# Designing a minibinder against a Jeotgalibacillus phosphatase-domain protein

Exposed aromatic rings and acidic side chains lie close together on this site, and they pose different chemical problems. The rings benefit from being shielded from water, while the carboxylates are costly to cover unless they receive polar partners. The target is a phosphotyrosine protein phosphatase I domain-containing protein from Jeotgalibacillus, and the binder is a helical miniprotein of 63 residues.

Target sequence, possibly one domain of the protein: MADRYIYFISANHERSSIAEGWASRLYIPGTVFKSAGWADARKNPFTLQAMQEISIDIASITPYRISESDLRNADVIVLIQDPEKDEEISIHPSFSDKVINWNIVNPAKRANDPFTKWAMFQEICDEIALKIRELEKDLSASAV

Starting binder: HIYTEEESMENLMELSALYQQYVDKYGYEGEIQEIMRIVRKALLSGKYGAVLAEQVERVKRLL

Modelled complex:
Amino acid sequence: MADRYIYFISANHERSSIAEGWASRLYIPGTVFKSAGWADARKNPFTLQAMQEISIDIASITPYRISESDLRNADVIVLIQDPEKDEEISIHPSFSDKVINWNIVNPAKRANDPFTKWAMFQEICDEIALKIRELEKDLSASAV
Amino acid sequence: HIYTEEESMENLMELSALYQQYVDKYGYEGEIQEIMRIVRKALLSGKYGAVLAEQVERVKRLL
Repeated sequence: MADRYIYFISANHERSSIAEGWASRLYIPGTVFKSAGWADARKNPFTLQAMQEISIDIASITPYRISESDLRNADVIVLIQDPEKDEEISIHPSFSDKVINWNIVNPAKRANDPFTKWAMFQEICDEIALKIRELEKDLSASAV
Repeated sequence: HIYTEEESMENLMELSALYQQYVDKYGYEGEIQEIMRIVRKALLSGKYGAVLAEQVERVKRLL
């Protein structure tokens, strides 16, 4: 019985690590959640702070750039992109059937002051939590 | 009254610490979720000085 691999990917390893943090609280037999950045490692301390404030430790998630072998191993690829501020991620068309797109703002590219930045990172944490609940329902329904 | 940027930053830093304390003690459940929505709305609107101070005191009463 092979595990089902779900990969969260965002431009850097920020929003995708938030998604993995929330997903780690799920109990779905046979499903493994992983996360990565497309081009860059995690750089913004507000990502760690926002999740720490809700008692989810993502500091243990090592910053990691996605590889082609990871894309092949994935059963589902979740692309987390800001449609206005992120450069478009070019996923090879052979993977398109397993791609799910989540439109989530990139706070690092939308806010320059600490007040707005703190608020936007908190908002995307909650938005990603809702997306994770939706994903859980979809995965549970398809598991027979 | 009118909150300076420095006072507002102090209140934000305190709220962040109190929020973490609340979640550590009680979990991310209950009144804290409403408080954080109120704070985020105020921060994003640009009118946050009084709201930050008020919600700091509110969280303190919950702890």

In the starting model, binder residues Met9, Leu12, Met36, Val39, Leu43 and Tyr48 gather around the target's Phe115 and Trp118. The binder's first helix also runs past target Glu53, Ile54 and Ser55, while its Tyr28 and Arg40 reach target Asp126.

Every structure here, and every gain, loss or tie in binding, is a computed estimate rather than a measurement. Each candidate carries one or more swaps and is compared with the reference, the best design so far, from which it is made.

## Y28K and L43F

With Y28K and L43F, the binder is predicted to hold the target far more loosely. In the reference, loop residue Tyr28 rests against target Ile54 and hydrogen-bonds to Asp126, while binder Leu43, on helix 2, fits against target Phe115, Trp118 and Ala119. The candidate has no reliable bound model, and this result cannot divide the blame between the swaps. Neither is kept.

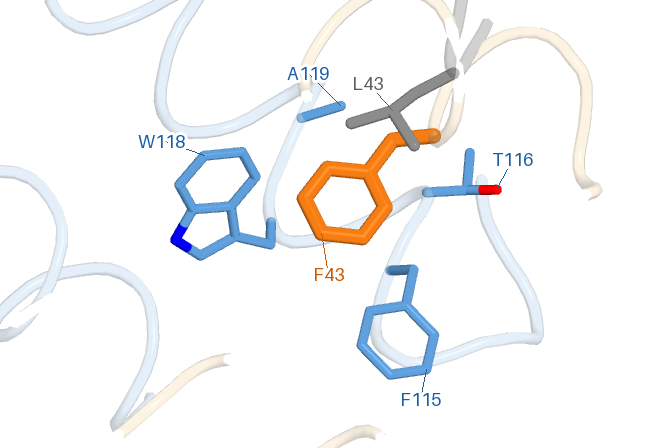
L43F, with the old side chain in gray, the new one in orange, and target Phe115, Thr116, Trp118 and Ala119 in blue. Only one of the repeated predictions is pictured each time, with dashes for its possible hydrogen bonds; the text follows the consensus of the predictions, so the two can differ.

## Q20R

The Q20R swap is expected to leave the binder much less able to bind. Gln20 on helix 1 lies against target Glu53, and arginine keeps that contact without forming a salt bridge. Next door, binder Tyr19 loses its hydrogen bond to target Gln122. The longer, charged side chain may disturb its surroundings without gaining an ion pair, so the reference stands.

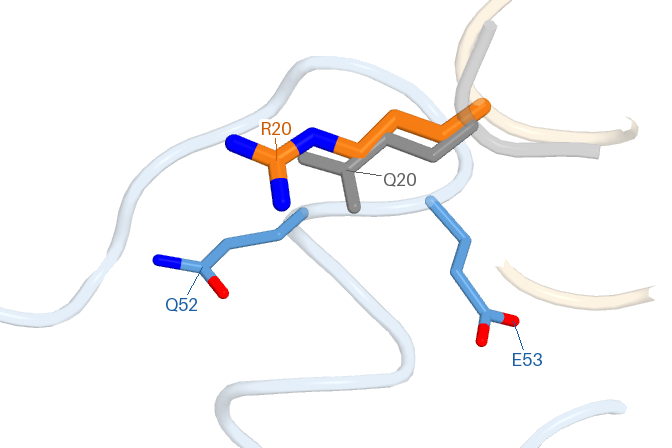
Q20R beside target Gln52 and Glu53.

## Y28F

Set against the reference, Y28F is computed to be a far weaker binder. Phenylalanine retains the ring that meets target Ile54 but lacks the hydroxyl that bonds to Asp126. The starting design may depend on that bond to secure its loop, although the candidate's placement is too uncertain to confirm this. The candidate is dropped.

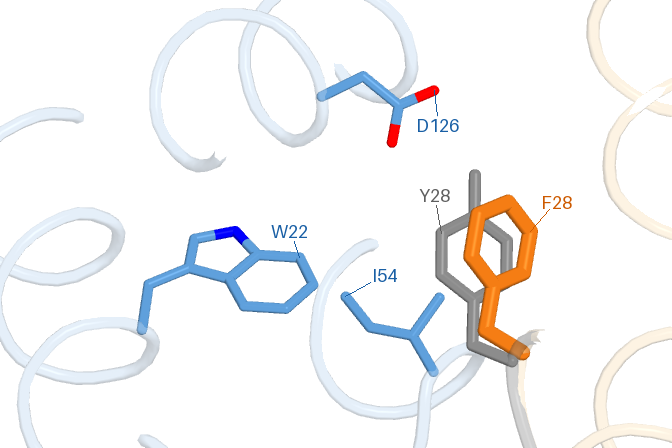
Y28F laid onto the earlier design's pose, with target Trp22, Ile54 and Asp126.

## M9F and R40W

Under M9F and R40W, predicted affinity falls sharply. Binder Met9 on helix 1 touches target Pro114 and Phe115. Arg40 on the binder's second helix lies along target Ala119, Gln122 and Glu123 and pairs with Asp126. Tryptophan cannot supply that salt bridge, a plausible cost, but no dependable complex emerges and neither swap is tested alone. Both are discarded.

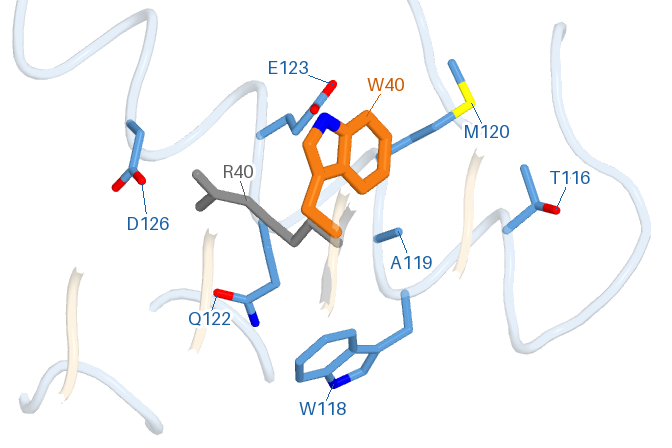
R40W overlaid on the earlier design's pose, near target Ala119, Gln122, Glu123 and Asp126.

## Y48M

With Y48M, the binder is modelled as gripping the target far more loosely. Tyr48 reaches from helix 3 to target Phe115, and a flexible methionine may be a poor substitute for its broad, rigid ring. The model cannot place the new side chain with confidence, and Tyr48 stays.

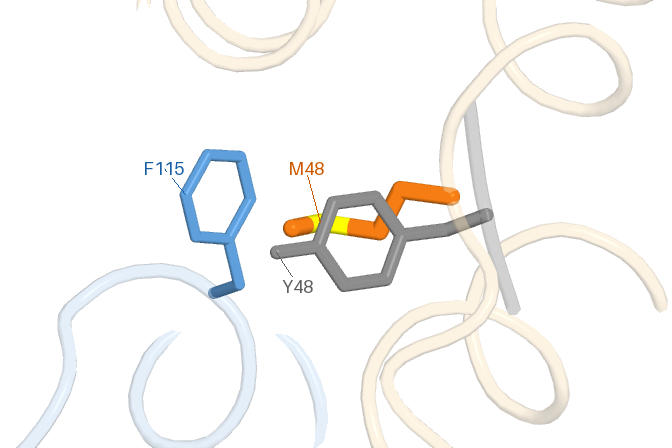
Y48M superimposed on the earlier design's pose, beside target Phe115.

## L44F

The L44F swap is predicted to leave the binder far less able to bind. Leu44 on helix 2 touches target Ala119, close to the acidic Glu123. A wholly nonpolar ring may suit this partly polar edge poorly, but there is no trustworthy pose to explain the loss. The reference is unchanged.

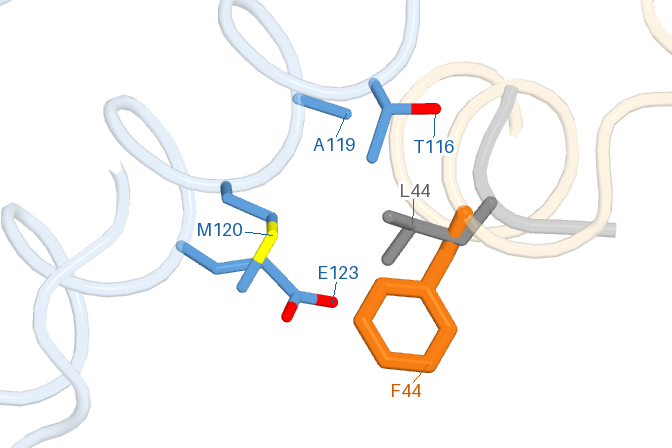
L44F laid onto the earlier design's pose, with target Thr116, Ala119, Met120 and Glu123.

## M9G and L12F

Compared with the reference, the candidate carrying M9G and L12F is a much weaker binder in the prediction. These helix 1 residues jointly cover target Pro114, Phe115 and Trp118. Glycine removes a side chain and tends to destabilize helices, while phenylalanine adds bulk against the target's rings. Either could be responsible, as the bound arrangement is unresolved, and neither carries forward.

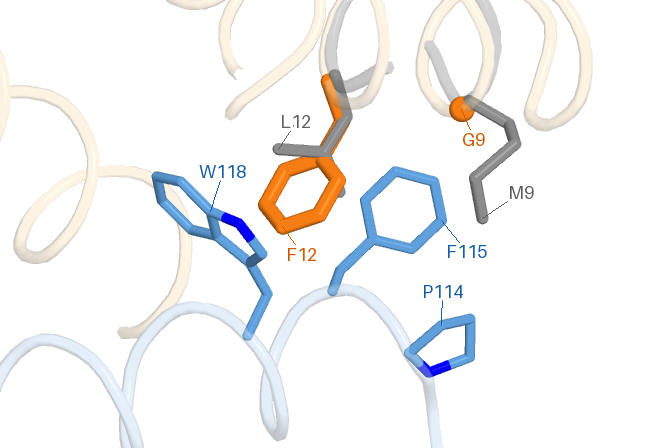
M9G and L12F placed on the earlier design's pose, with target Pro114, Phe115 and Trp118.

## S16L

Under S16L, computed affinity drops steeply. Ser16 on helix 1 hydrogen-bonds to target Gln49 and Glu53. Leucine is larger and has no hydroxyl, so it probably deprives those polar groups of a partner. No convincing docked structure is available to check this, and serine is retained.

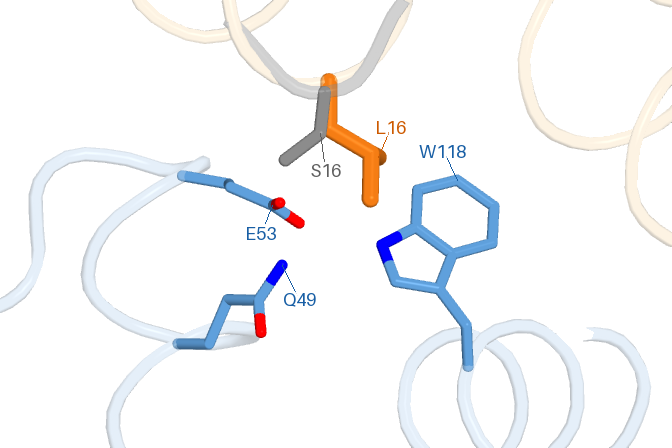
S16L overlaid on the earlier design's pose, with target Gln49, Glu53 and Trp118.

## I38E

With I38E, the binder is predicted to hold the target more tightly. Neither isoleucine nor glutamate at this helix 2 position makes a lasting contact with the target, but nearby binder Arg40 gains a salt bridge to target Glu123. The effect appears indirect, and the contacts do not show how it arises. This candidate becomes the reference.

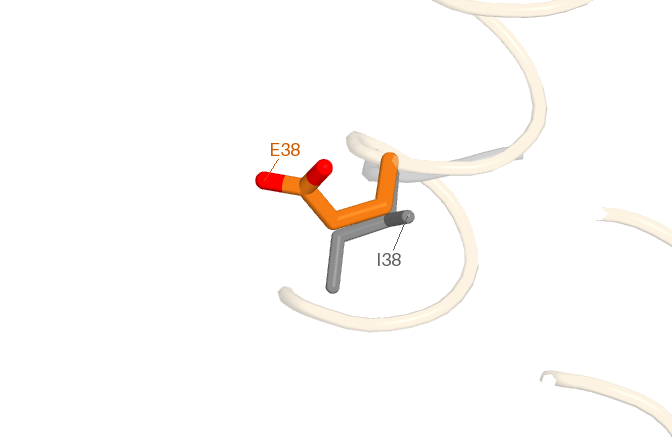
I38E on the binder, with no target residue near enough to be drawn.

## L43Y

The L43Y swap is expected to make the binder much less able to bind. Leu43 sits in the nonpolar patch formed by target Phe115, Trp118 and Ala119. Tyrosine brings both a wider ring and a polar hydroxyl, either of which could spoil the fit. The candidate lacks a credible bound pose and is set aside.

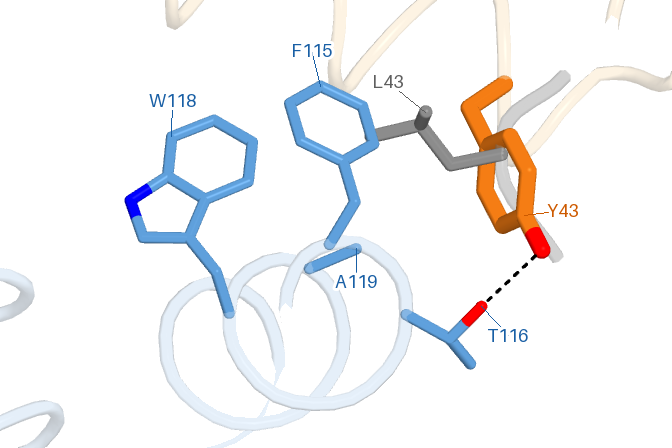
L43Y among target Phe115, Thr116, Trp118 and Ala119.

## L43F

Set against the reference, L43F alone is modelled as a far weaker binder. Its placement on the target is also uncertain. Because phenylalanine has no hydroxyl, the loss it shares with tyrosine points to size or shape as the likely problem beside target Phe115 and Trp118. This swap could also account for the earlier result with Y28K, though that does not clear the lysine. Leu43 stays.

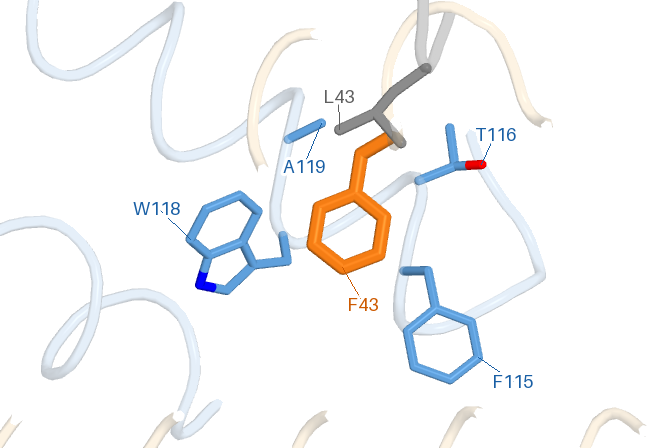
L43F beside target Phe115, Thr116, Trp118 and Ala119.

## M36R

Under M36R, predicted affinity rises sharply. Met36 on helix 2 touches only target Trp118, whereas arginine forms salt bridges with target Glu53 and Asp126 and lies against Gln122. Its long, positively charged side chain links acids from separate target helices, which probably drives the gain.

The surrounding contacts shift too. Binder Met9 and Met13 now meet target Trp118, and binder Ser16 settles against target Glu53. In exchange, binder Tyr19 leaves target Ile54, binder Val39 leaves Trp118, and the salt bridge from binder Arg40 to target Glu123 disappears. The reference now carries I38E and M36R.

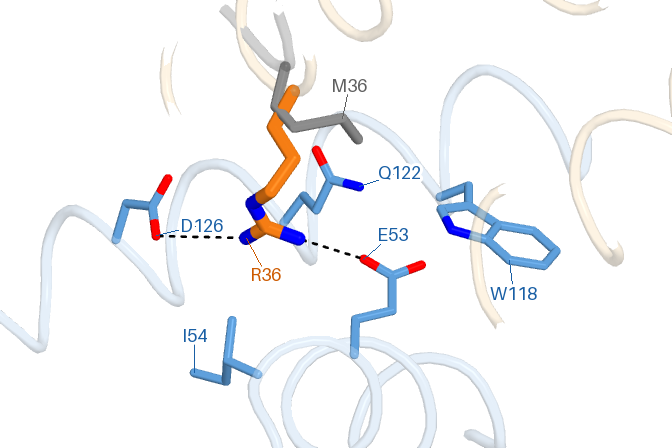
M36R with target Glu53, Ile54, Trp118, Gln122 and Asp126.

## Q20L

With Q20L, the binder is computed to bind about as tightly as the reference. Gln20 touches target Gln52 and Glu53, while leucine touches Glu53 and Ser55. Both preserve a hydrogen bond between their own backbone and that of Glu53, which may explain why the side-chain amide is dispensable. Without a clear gain, the swap is not adopted.

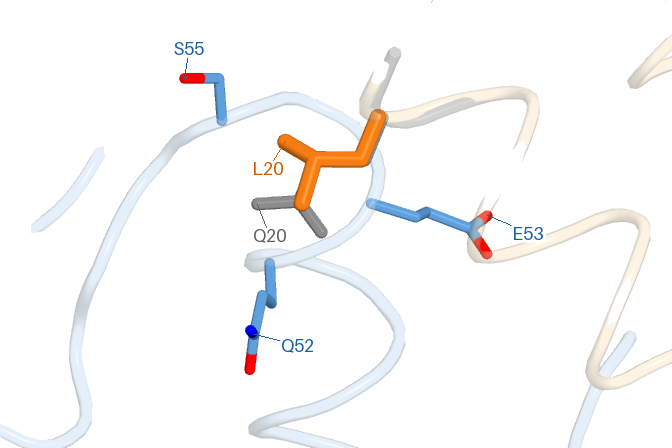
Q20L beside target Gln52, Glu53 and Ser55.

## R40H

The R40H swap is predicted to leave the binder less able to bind. Histidine still touches target Ala119 and Glu123 but gives up the contact with Gln122 and the salt bridge to Asp126. Binder Met9 and Met13 also lose touch with target Trp118. Shorter and mostly uncharged at neutral pH, histidine seems unable to do arginine's job, and Arg40 remains.

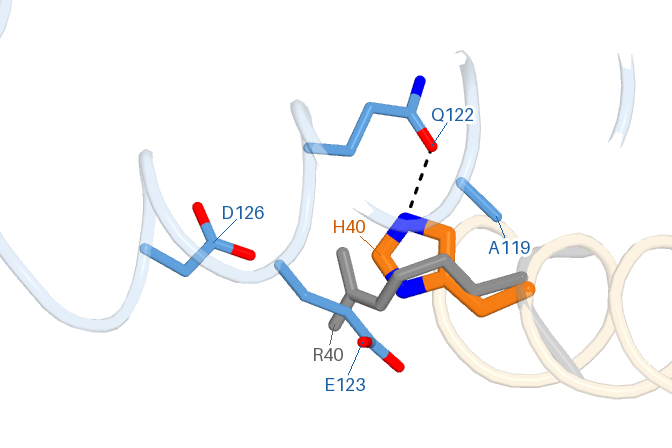
R40H with target Ala119, Gln122, Glu123 and Asp126.

## Y28F and L44Y

Compared with the reference, the candidate with Y28F and L44Y is modelled as a stronger binder. Binder Phe28 keeps the ring contacts with target Trp22 and Ile54 but loses the hydrogen bond to Asp126. Where binder Leu44 meets only target Ala119, Tyr44 also reaches Thr116 and Glu123 and hydrogen-bonds to the latter.

That bond could explain why tyrosine fares differently from phenylalanine at position 44. Likewise, binder Arg36 now pairs with target Asp126 and may make the hydroxyl at position 28 less necessary than in the starting design. Neither swap is isolated on this reference, so the credit belongs to the pair, and both carry forward.

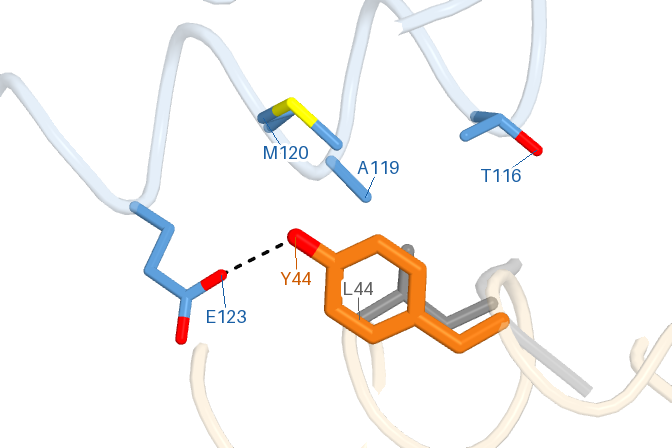
L44Y with target Thr116, Ala119, Met120 and Glu123.

## Y48L

Under Y48L, expected affinity goes down. Leucine still touches target Phe115, but neighbouring contacts rearrange. Binder Leu43 trades target Ala119 for Thr116, and binder Leu52 picks up target Trp118. Meanwhile, binder Arg40 and Tyr44 lose their packing against target Gln122 and Thr116, respectively. Together with Y48M, this suggests that the tyrosine ring helps seat the binder, and it is retained.

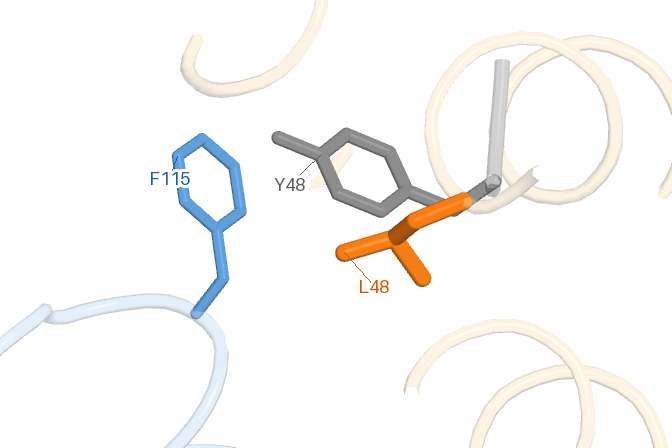
Y48L beside target Phe115.

## L43H and Y44F

With L43H and Y44F, the binder is predicted to hold the target far more loosely. His43 touches target Thr116 and Ala119 but no longer Phe115. Phe44, lacking the hydroxyl that bonds to target Glu123, makes no persistent contact.

Binder Leu15 and Leu52 gain contacts on the target's aromatic patch, but binder Arg36 loses target Glu53 and Gln122, and binder Arg40 loses a hydrogen bond to Gln122. Placing a polar group at a nonpolar spot and removing one beside an acid could both contribute. Neither swap is kept.

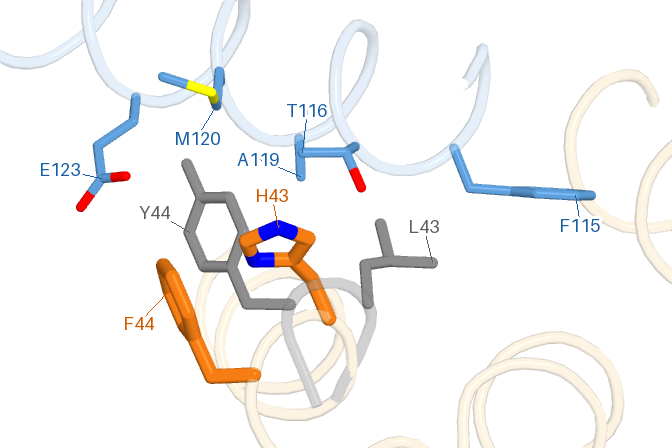
L43H and Y44F with target Phe115, Thr116, Ala119, Met120 and Glu123.

## The design with Y28F, M36R, I38E and L44Y

The best design overall combines Y28F, M36R, I38E and L44Y. It is predicted to bind far better than the starting binder, and its interface is modelled with confidence.

Final binder: HIYTEEESMENLMELSALYQQYVDKYGFEGEIQEIRREVRKALYSGKYGAVLAEQVERVKRLL

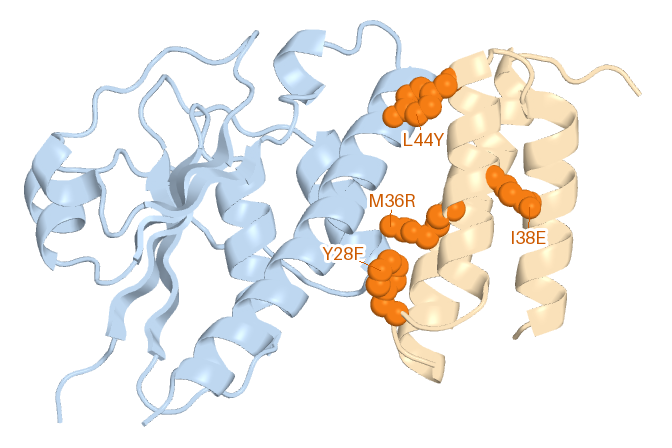
The whole final complex, with the target in pale blue, the binder in pale orange and the side chains that differ from the start as orange spheres.

## What this target wants from a binder

The predictions favor closely fitted nonpolar cover for target Phe115 and Trp118, supplied by binder Met9, Leu12, Met13, Leu43 and Tyr48. Position 43 does best with leucine and poorly with aromatic rings, whereas position 48 prefers tyrosine to methionine or leucine.

For the target's acids, they favor partners with suitable reach. Binder Arg36 spans target Glu53 and Asp126, and binder Arg40 also pairs with Asp126. The hydroxyls of binder Ser16 and Tyr44 serve target Glu53 and Glu123, respectively. In the binder's loop, an aromatic residue at 28 covers target Trp22 and Ile54, and Glu29 pairs with target Arg133. Glutamate is favored at binder position 38 despite making no steady contact.

The predictions argue against leucine at binder position 16, histidine at 40 and phenylalanine at 44. They also warn against adding arginine merely because an acid is near, as at position 20. Removing the hydroxyl at 28 is tolerated only in the design that also has Arg36, Glu38 and Tyr44, so the favored course is to keep an acid's polar partner unless another is in place.